Mutating a nanobody against a bacterial DUF7660 domain-containing protein

The target, a DUF7660 domain-containing protein: MKLHDLLESVTDEQSFLAFVEALREDREIDATAEKASPSSPYGPTQGGWENVTIESFLESACSWAEDTGFGESQNLSDASPWRKFATFLYLGKIYE

The starting nanobody, numbered sequentially rather than by an antibody scheme: QVQLVESGGGLVQAGDSLRLACAASGITSSIGAMGWFRQAPGKEREYIARINSRGSRTYYADSVKGRYTISRDNAKNTAYLQMNSLKPEDTANYYCAARIRRRAPFEEESKTYWGQGTQVTVSS

A model of the two together, with the target as the first chain:
């Protein structure tokens, strides 16, 4: 199941934690691939990570939340808090 | 769509400074990271600097680190490259680039837009 499919399935604590575990694994796989064959510093990593430090990941997630009203502008207003928090973390990967 | 126009290039002497600007127009609210590349005659394009959408994080190639500073003014949709202590080896055509940021998990992968370039020539 792809990472974004797991994100779409987040409805409760258990599905949220399953998503977070998948996100962690996605980062580990990406870090290993980048050590073997580094990507251009211009774009994201091979696995699509824009933010590869804790600081940049958290800053980007917070920036996304500020820019979108915690996903309100992306039609997340009625999503469960678990789905909103999972989306927040995913945007830490991809938001620049 | 986004259009990028570079300016500020010219002929200077070694040790001089120059400031390049890259003005973005079109659908600029979707612009994420902006960056600068350069290409000297007969060489491949070199990535030299990047700034994220908020302006809070920057990256520099080793060849320019300490001498070049990237910044942006999001109210003007413009990125800048301050180039100090210029050397003849900095002579190149300088290109601005911008990436479209994704605001949701399901958006398409980022596209890169390029300017037409501005020439910087540093004489010895």
């Amino acid at each position: 199941m792809k990472l974004h499919d797991l994100l779409e399935s987040v409805t409760d604590e258990q599905s949220f934690l399953a998503f977070v575990e998948a996100l962690r694994e996605d980062r580990e796989i990406d870090a290993t691939a980048e050590k073997a064959s580094p990507s251009s510093p211009y774009g994201p990593t091979q696995g699509g990570w824009e933010n590869v430090t804790i600081e940049s990941f958290l800053e980007s997630a917070c920036s996304w939340a500020e820019d979108t009203g915690f996903g309100e502008s992306q039609n997340l207003s009625d999503a469960s808090p678990w789905r909103k928090f999972a989306t927040f973390l995913y945007l830490g990967k991809i938001y620049e | 769509q986004v259009q990028l126009v570079e300016s500020g290039g010219g002929l200077v002497q070694a040790g001089d400074s120059l400031r390049l600007a890259c003005a973005a127009s079109g659908i600029t609210s979707s612009i994420g990271a902006m960056g600068w590349f350069r290409q000297a005659p007969g060489k491949e394009r070199e990535y030299i600097a990047r700034i994220n959408s908020r302006g809070s994080r920057t990256y520099y190639a080793d060849s320019v680190k300490g001498r070049y500073t990237i910044s942006r003014d999001n109210a003007k949709n413009t990125a800048y490259l301050q180039m100090n202590s210029l050397k003849p080896e900095d002579t190149a055509n300088y290109y601005c680039a911008a990436r479209i940021r994704r605001r949701a998990p399901f958006e398409e992968e980022s596209k890169t837009y390029w300017g037409q370039g501005t020439q910087v020539t540093v004489s010895s």

No measurements enter this document; every structure and every effect is predicted.

1. How would you describe the impact of p.Phe106Lys on binding? Prediction: Negligible, most likely. In the binder's CDR3 loop, Phe106 rests against target His4 and Glu8. Lysine keeps both contacts and adds a salt bridge to Glu8. The charge pair brings no clear benefit, perhaps because water competes for both partners. The starting design remains the best design so far.

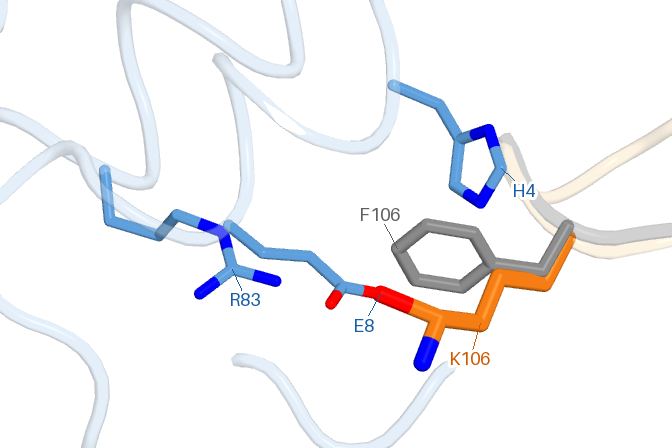
The p.Phe106Lys site, with the old side chain in gray, the new one in orange, and target His4, Glu8 and Arg83 in blue. Dashes in these pictures mark polar contacts in a single prediction; the text counts only contacts that most of the models share.

2. Is p.Arg103Phe an upgrade? Prediction: Yes, an upgrade. Arg103, in CDR3, holds the target only through a backbone hydrogen bond to Trp64. Phenylalanine preserves that bond and also packs against target Thr68, Gln74 and Tyr95. A flat, nonpolar ring probably covers this patch better than a flexible, charged chain does. The mutation is carried forward.

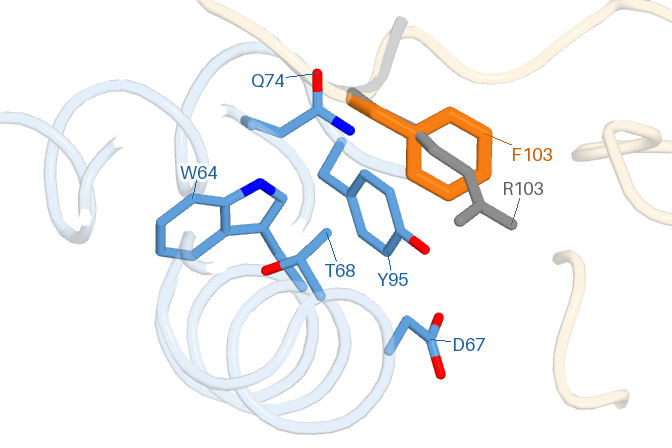
Close-up of p.Arg103Phe with target Trp64, Asp67, Thr68, Gln74 and Tyr95.

3. Give me a call on p.Ser53Asp: keep, cut, or indifferent? Prediction: Indifferent; binding is flat. Ser53, in CDR2, makes two hydrogen bonds to the backbone of target Glu96. Aspartate merely leans on Glu96 and puts its negative charge near target Asp67. Both changes look unfavorable, but new packing elsewhere may offset them: binder Tyr59 meets target Pro41, and binder Arg99 meets Glu96. Serine stays.

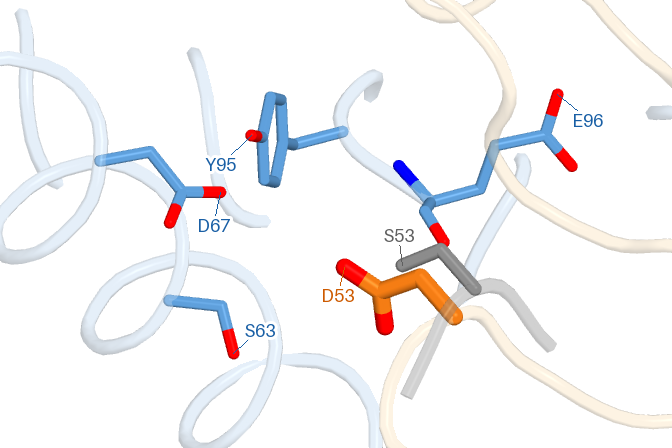
Close-up of p.Ser53Asp with target Ser63, Asp67, Tyr95 and Glu96.

4. Can you tell me whether p.Ile100Leu improves or worsens binding to the target? Prediction: Improves it. Neither side chain makes lasting contact with the target from this CDR3 position, and binder Phe106 even loses its packing against target His4. The contacts therefore do not explain the gain. Leucine, which branches farther from the backbone, may suit the loop's bound shape better. It joins Phe103 in the best design so far.

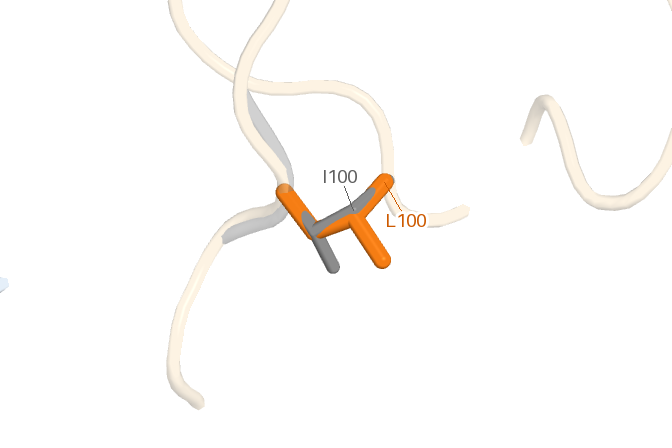
Close-up of p.Ile100Leu, with no target residue near enough to be drawn.

5. Does p.Arg50Lys make the binder–target association less stable? Prediction: No, stability is about the same. Arg50, in CDR2, packs against target Tyr42, hydrogen-bonds to its backbone and forms salt bridges with target Glu50 and Glu96. Lysine loses both bridges but keeps the Tyr42 contacts and adds a bond to the backbone of target Pro41. Meanwhile, binder Arg102 pairs with Glu50, and binder Phe106 returns to target His4. These exchanges seem to balance, and arginine is retained.

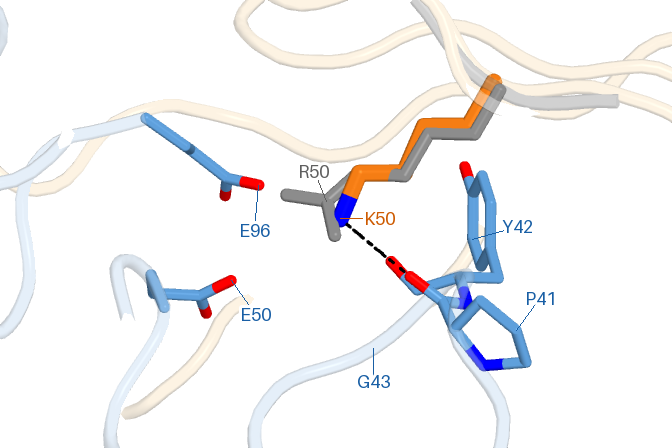
Close-up of p.Arg50Lys with target Pro41, Tyr42, Gly43, Glu50 and Glu96.

6. Say whether p.Thr112Val raises binding. Prediction: It doesn't; it lowers it. Thr112, late in CDR3, only grazes target Tyr42. Valine packs against that residue, and binder Arg102 and Phe106 pick up contacts with target Glu50 and His4, respectively. However, the backbone of binder Ala98 loses its hydrogen bond to Tyr42. Valine has a methyl where threonine has a hydroxyl, so that hydroxyl may help arrange the binder around the tyrosine. The mutation is dropped.

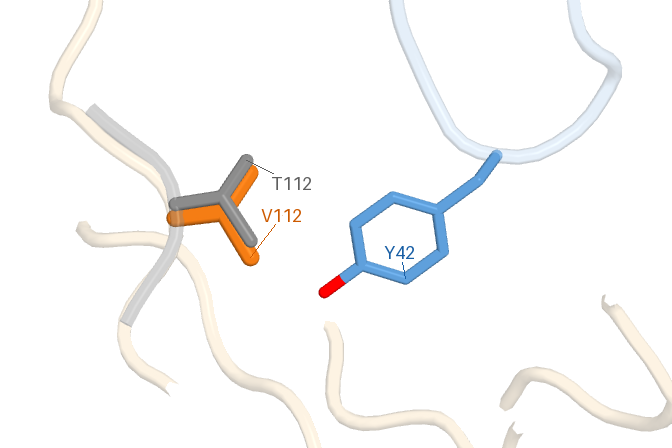
Close-up of p.Thr112Val with target Tyr42.

7. How would you describe the impact of p.Phe103Ile on binding? Prediction: Negative, most likely. Like phenylalanine, isoleucine keeps the backbone hydrogen bond to target Trp64 and packs against target Gln74 and Tyr95. Elsewhere, binder Arg101 slips off target Glu96, while binder Arg99, Arg102 and Phe106 gain contacts. These shifts give no clear reason for the decline. Together with step 2, it suggests that the site prefers a broad aromatic face to a smaller, branched side chain. Phe103 stays.

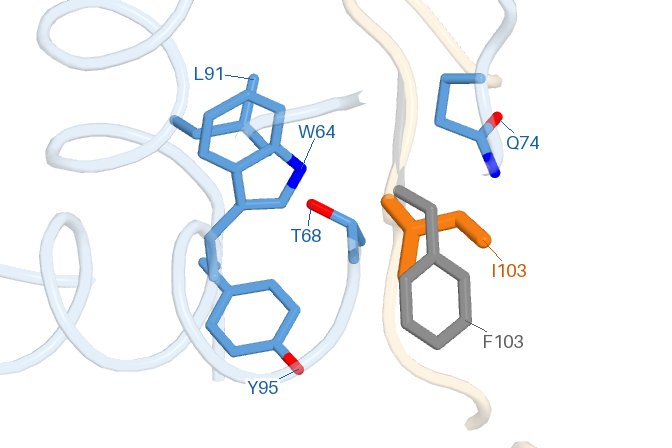
Close-up of p.Phe103Ile with target Trp64, Thr68, Gln74, Leu91 and Tyr95.

8. Is p.Ala33Tyr an upgrade? Prediction: No, a downgrade. Ala33, in CDR1, lies at the edge of contact with target Tyr42 and Glu96. Tyrosine hydrogen-bonds to target Asn51, packs against Glu96 and bonds to it through the binder's backbone. Since the design fares worse despite these additions, the large ring may be awkward to accommodate here. The mutation is not kept.

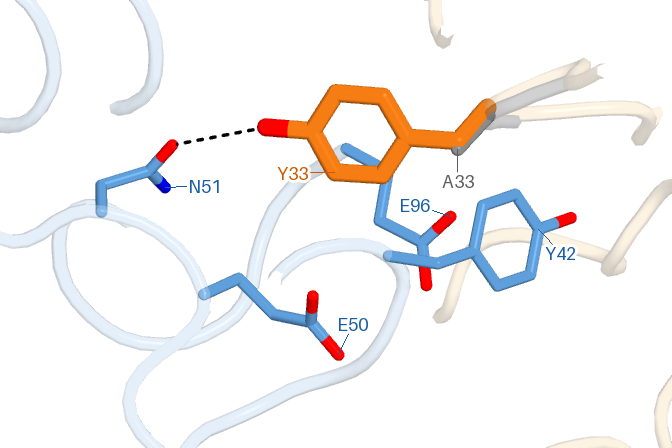
Close-up of p.Ala33Tyr with target Tyr42, Glu50, Asn51 and Glu96.

9. Give me a call on p.Asn52Asp: keep, cut, or indifferent? Prediction: Cut; binding worsens. Asn52, in CDR2, brushes target Glu59 and Glu96. Aspartate has nearly the same shape but places a negative charge close to Glu59. Repulsion is the likely cost, and new packing of binder Thr112 against target Tyr42 does not make up for it. The neutral asparagine remains.

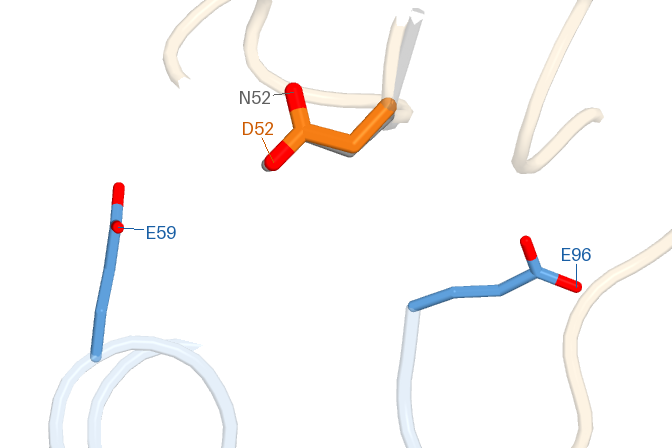
Close-up of p.Asn52Asp with target Glu59 and Glu96.

10. Can you tell me whether p.Gly35Thr improves or worsens binding to the target? Prediction: Worsens it. At this CDR1 position, glycine and threonine alike make only faint contact with target Tyr42. With threonine, however, binder Arg50 stops packing against Tyr42, and binder Arg54 loses its hydrogen bond to the backbone of target Ser63. Adding a branched side chain may disturb the neighboring CDR2. Glycine is retained.

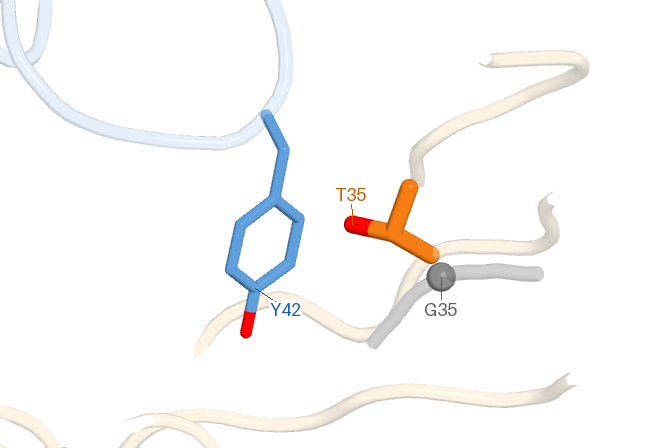
Close-up of p.Gly35Thr with target Tyr42.

11. Does p.Arg102Asn make the binder–target association less stable? Prediction: Yes, association becomes much less stable. Arg102, in CDR3, packs against target Ile94, whereas the shorter asparagine hardly reaches Leu91, Ile94 or Tyr95 on the target. Arginine probably contributes both a long stem for packing and a positive charge, which pairs with target Glu50 in some earlier variants. Added packing by binder Phe106 and Thr112 does not compensate. Arg102 stays.

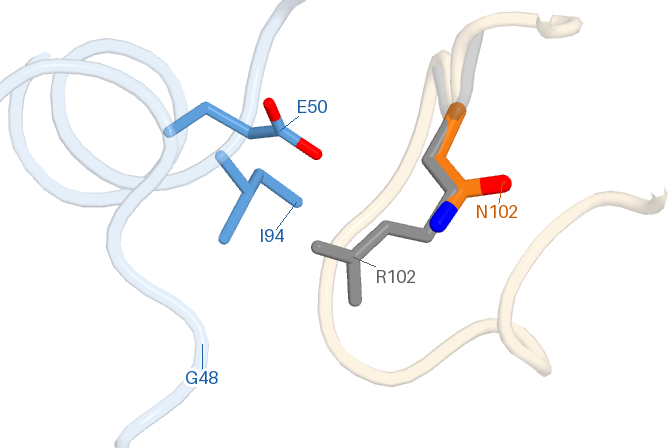
Close-up of p.Arg102Asn with target Gly48, Glu50 and Ile94.

12. Say whether p.Gly32Ser raises binding. Prediction: It doesn't; it lowers it sharply. Gly32, in CDR1, skims target Glu96. Serine packs against Glu96, but binder Arg101 loses its own packing there, while binder Thr112 gains contact with target Tyr42. This exchange seems too modest to explain so large a drop. There may be no room for a side chain, or the loop may need a backbone bend that glycine adopts most easily. The mutation is discarded.

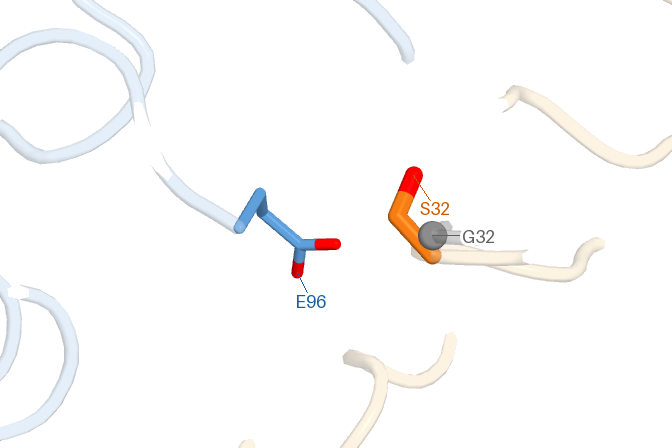
Close-up of p.Gly32Ser with target Glu96.

13. How would you describe the impact of p.Arg57Met on binding? Prediction: Negative, most likely. From CDR2, Arg57 forms a salt bridge with target Glu59, hydrogen-bonds to target Asn51 and Ser60, and packs against target Ser56. Methionine keeps only the packing. Binder Arg54 also loses its bond to the backbone of target Ser63, although binder Phe106 gains contact with target His4 and Glu8. This polar, acidic patch appears to need arginine's charged tip as well as its length, and arginine stays.

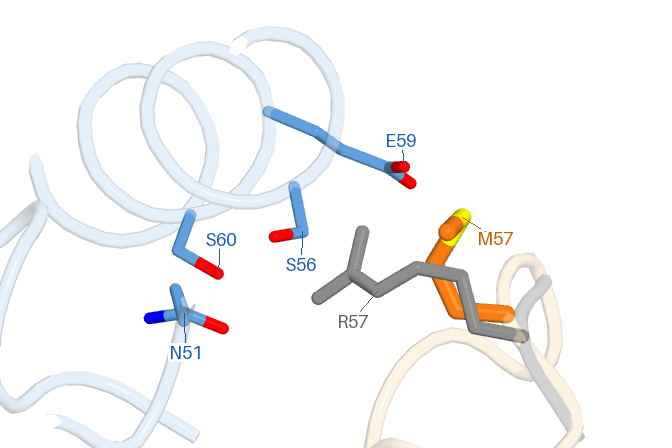
Close-up of p.Arg57Met with target Asn51, Ser56, Glu59 and Ser60.

14. Is p.Thr112Ala an upgrade? Prediction: No, a downgrade. Alanine, like threonine, makes only glancing contact with target Tyr42, so the contacts leave the loss unexplained. Both this mutation and the valine of step 6 remove a hydroxyl, which hints that the group supports the binder's own structure. Thr112 is retained.

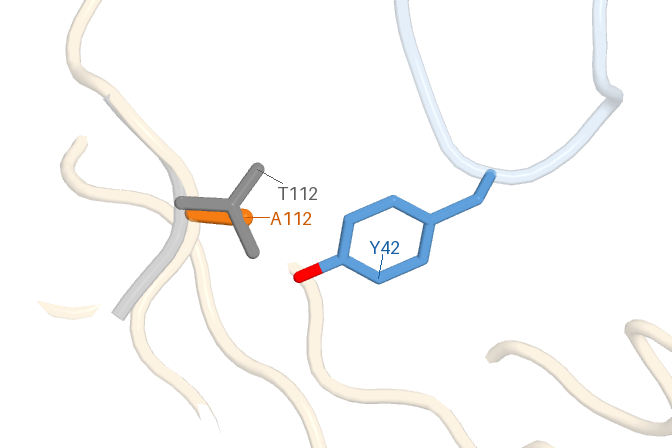
Close-up of p.Thr112Ala with target Tyr42.

15. Give me a call on p.Ser53Phe: keep, cut, or indifferent? Prediction: Cut; binding worsens greatly. Phenylalanine gives up both of serine's hydrogen bonds to target Glu96 and scarcely touches that residue. Binder Arg54 loses its bond to the backbone of target Ser63, and binder Arg101 trades packing against Glu96 for a bond to its backbone. Aspartate loses the same two serine bonds in step 3 at no clear cost, so the ring's bulk or nonpolar character is the likelier problem. Ser53 stays.

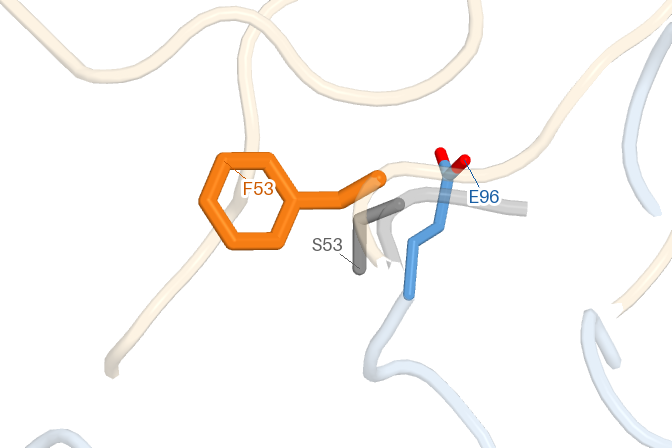
Close-up of p.Ser53Phe with target Glu96.

16. Can you tell me whether p.Ala33Thr improves or worsens binding to the target? Prediction: Improves it. Where alanine only brushes target Tyr42 and Glu96, threonine packs against Tyr42 and hydrogen-bonds to Glu96 through both its backbone and its hydroxyl. Binder Arg99 gains packing against Glu96 and binder Thr112 against Tyr42, though binder Arg50 loses its bond to the Tyr42 backbone. Unlike the tyrosine of step 8, threonine seems compact enough to fit while engaging both target residues. The mutation is kept.

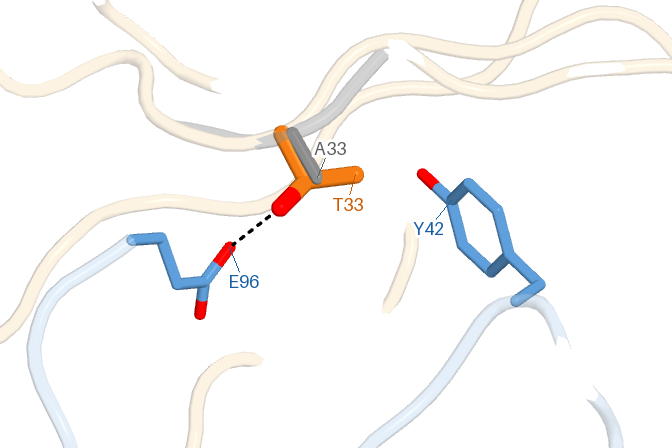
Close-up of p.Ala33Thr with target Tyr42 and Glu96.

The best design overall combines p.Ala33Thr, p.Ile100Leu and p.Arg103Phe. It is predicted to bind far better than the starting nanobody, and its interface is modelled with confidence.

Its sequence: QVQLVESGGGLVQAGDSLRLACAASGITSSIGTMGWFRQAPGKEREYIARINSRGSRTYYADSVKGRYTISRDNAKNTAYLQMNSLKPEDTANYYCAARLRRFAPFEEESKTYWGQGTQVTVSS

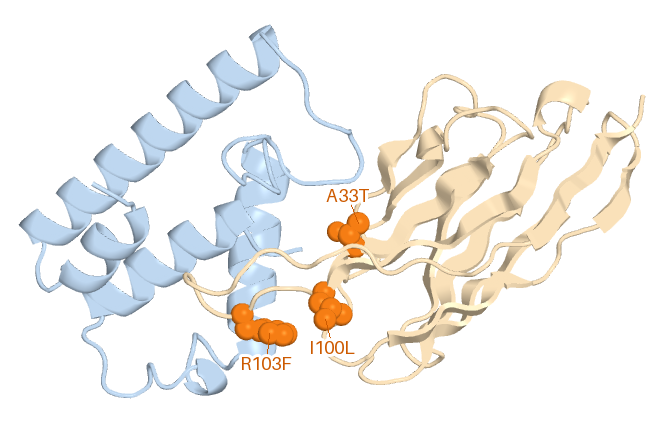
The whole final complex, with the target in pale blue, the binder in pale orange and the side chains that differ from the start as orange spheres.

What does this target want from a binder? The predictions favor close packing around target Tyr42, supplied here by binder Thr33, Phe37, Tyr47, Arg50, Ala97, Arg99 and Thr112. They also favor positive charges and hydrogen-bond donors facing the target's acidic residues. Binder Arg54 pairs with Glu66 and Asp67, Arg57 with Glu59, Arg99 with Glu50 and Glu96, and Arg101 with Asp67, while the small, polar Thr33 and Ser53 bond to Glu96. Of these arginines, only Arg57 is tested by mutation.

Along CDR3, the predictions favor a long, basic side chain at 102 against target Ile94, an aromatic ring at 103 against target Gln74 and Tyr95, and leucine over isoleucine at 100. Binder Pro105, left untested, covers target Leu7, Tyr90 and Leu91. Positions 50 and 106 tolerate lysine.

The predictions argue against replacing the binder's glycines at 32 and 35, putting large rings at 33 or 53, placing a negative charge at 52, removing the arginines at 57 or 102, and losing the hydroxyl at 112. An added contact alone is a poor guide, since several mutations gain one and are still predicted to bind less well.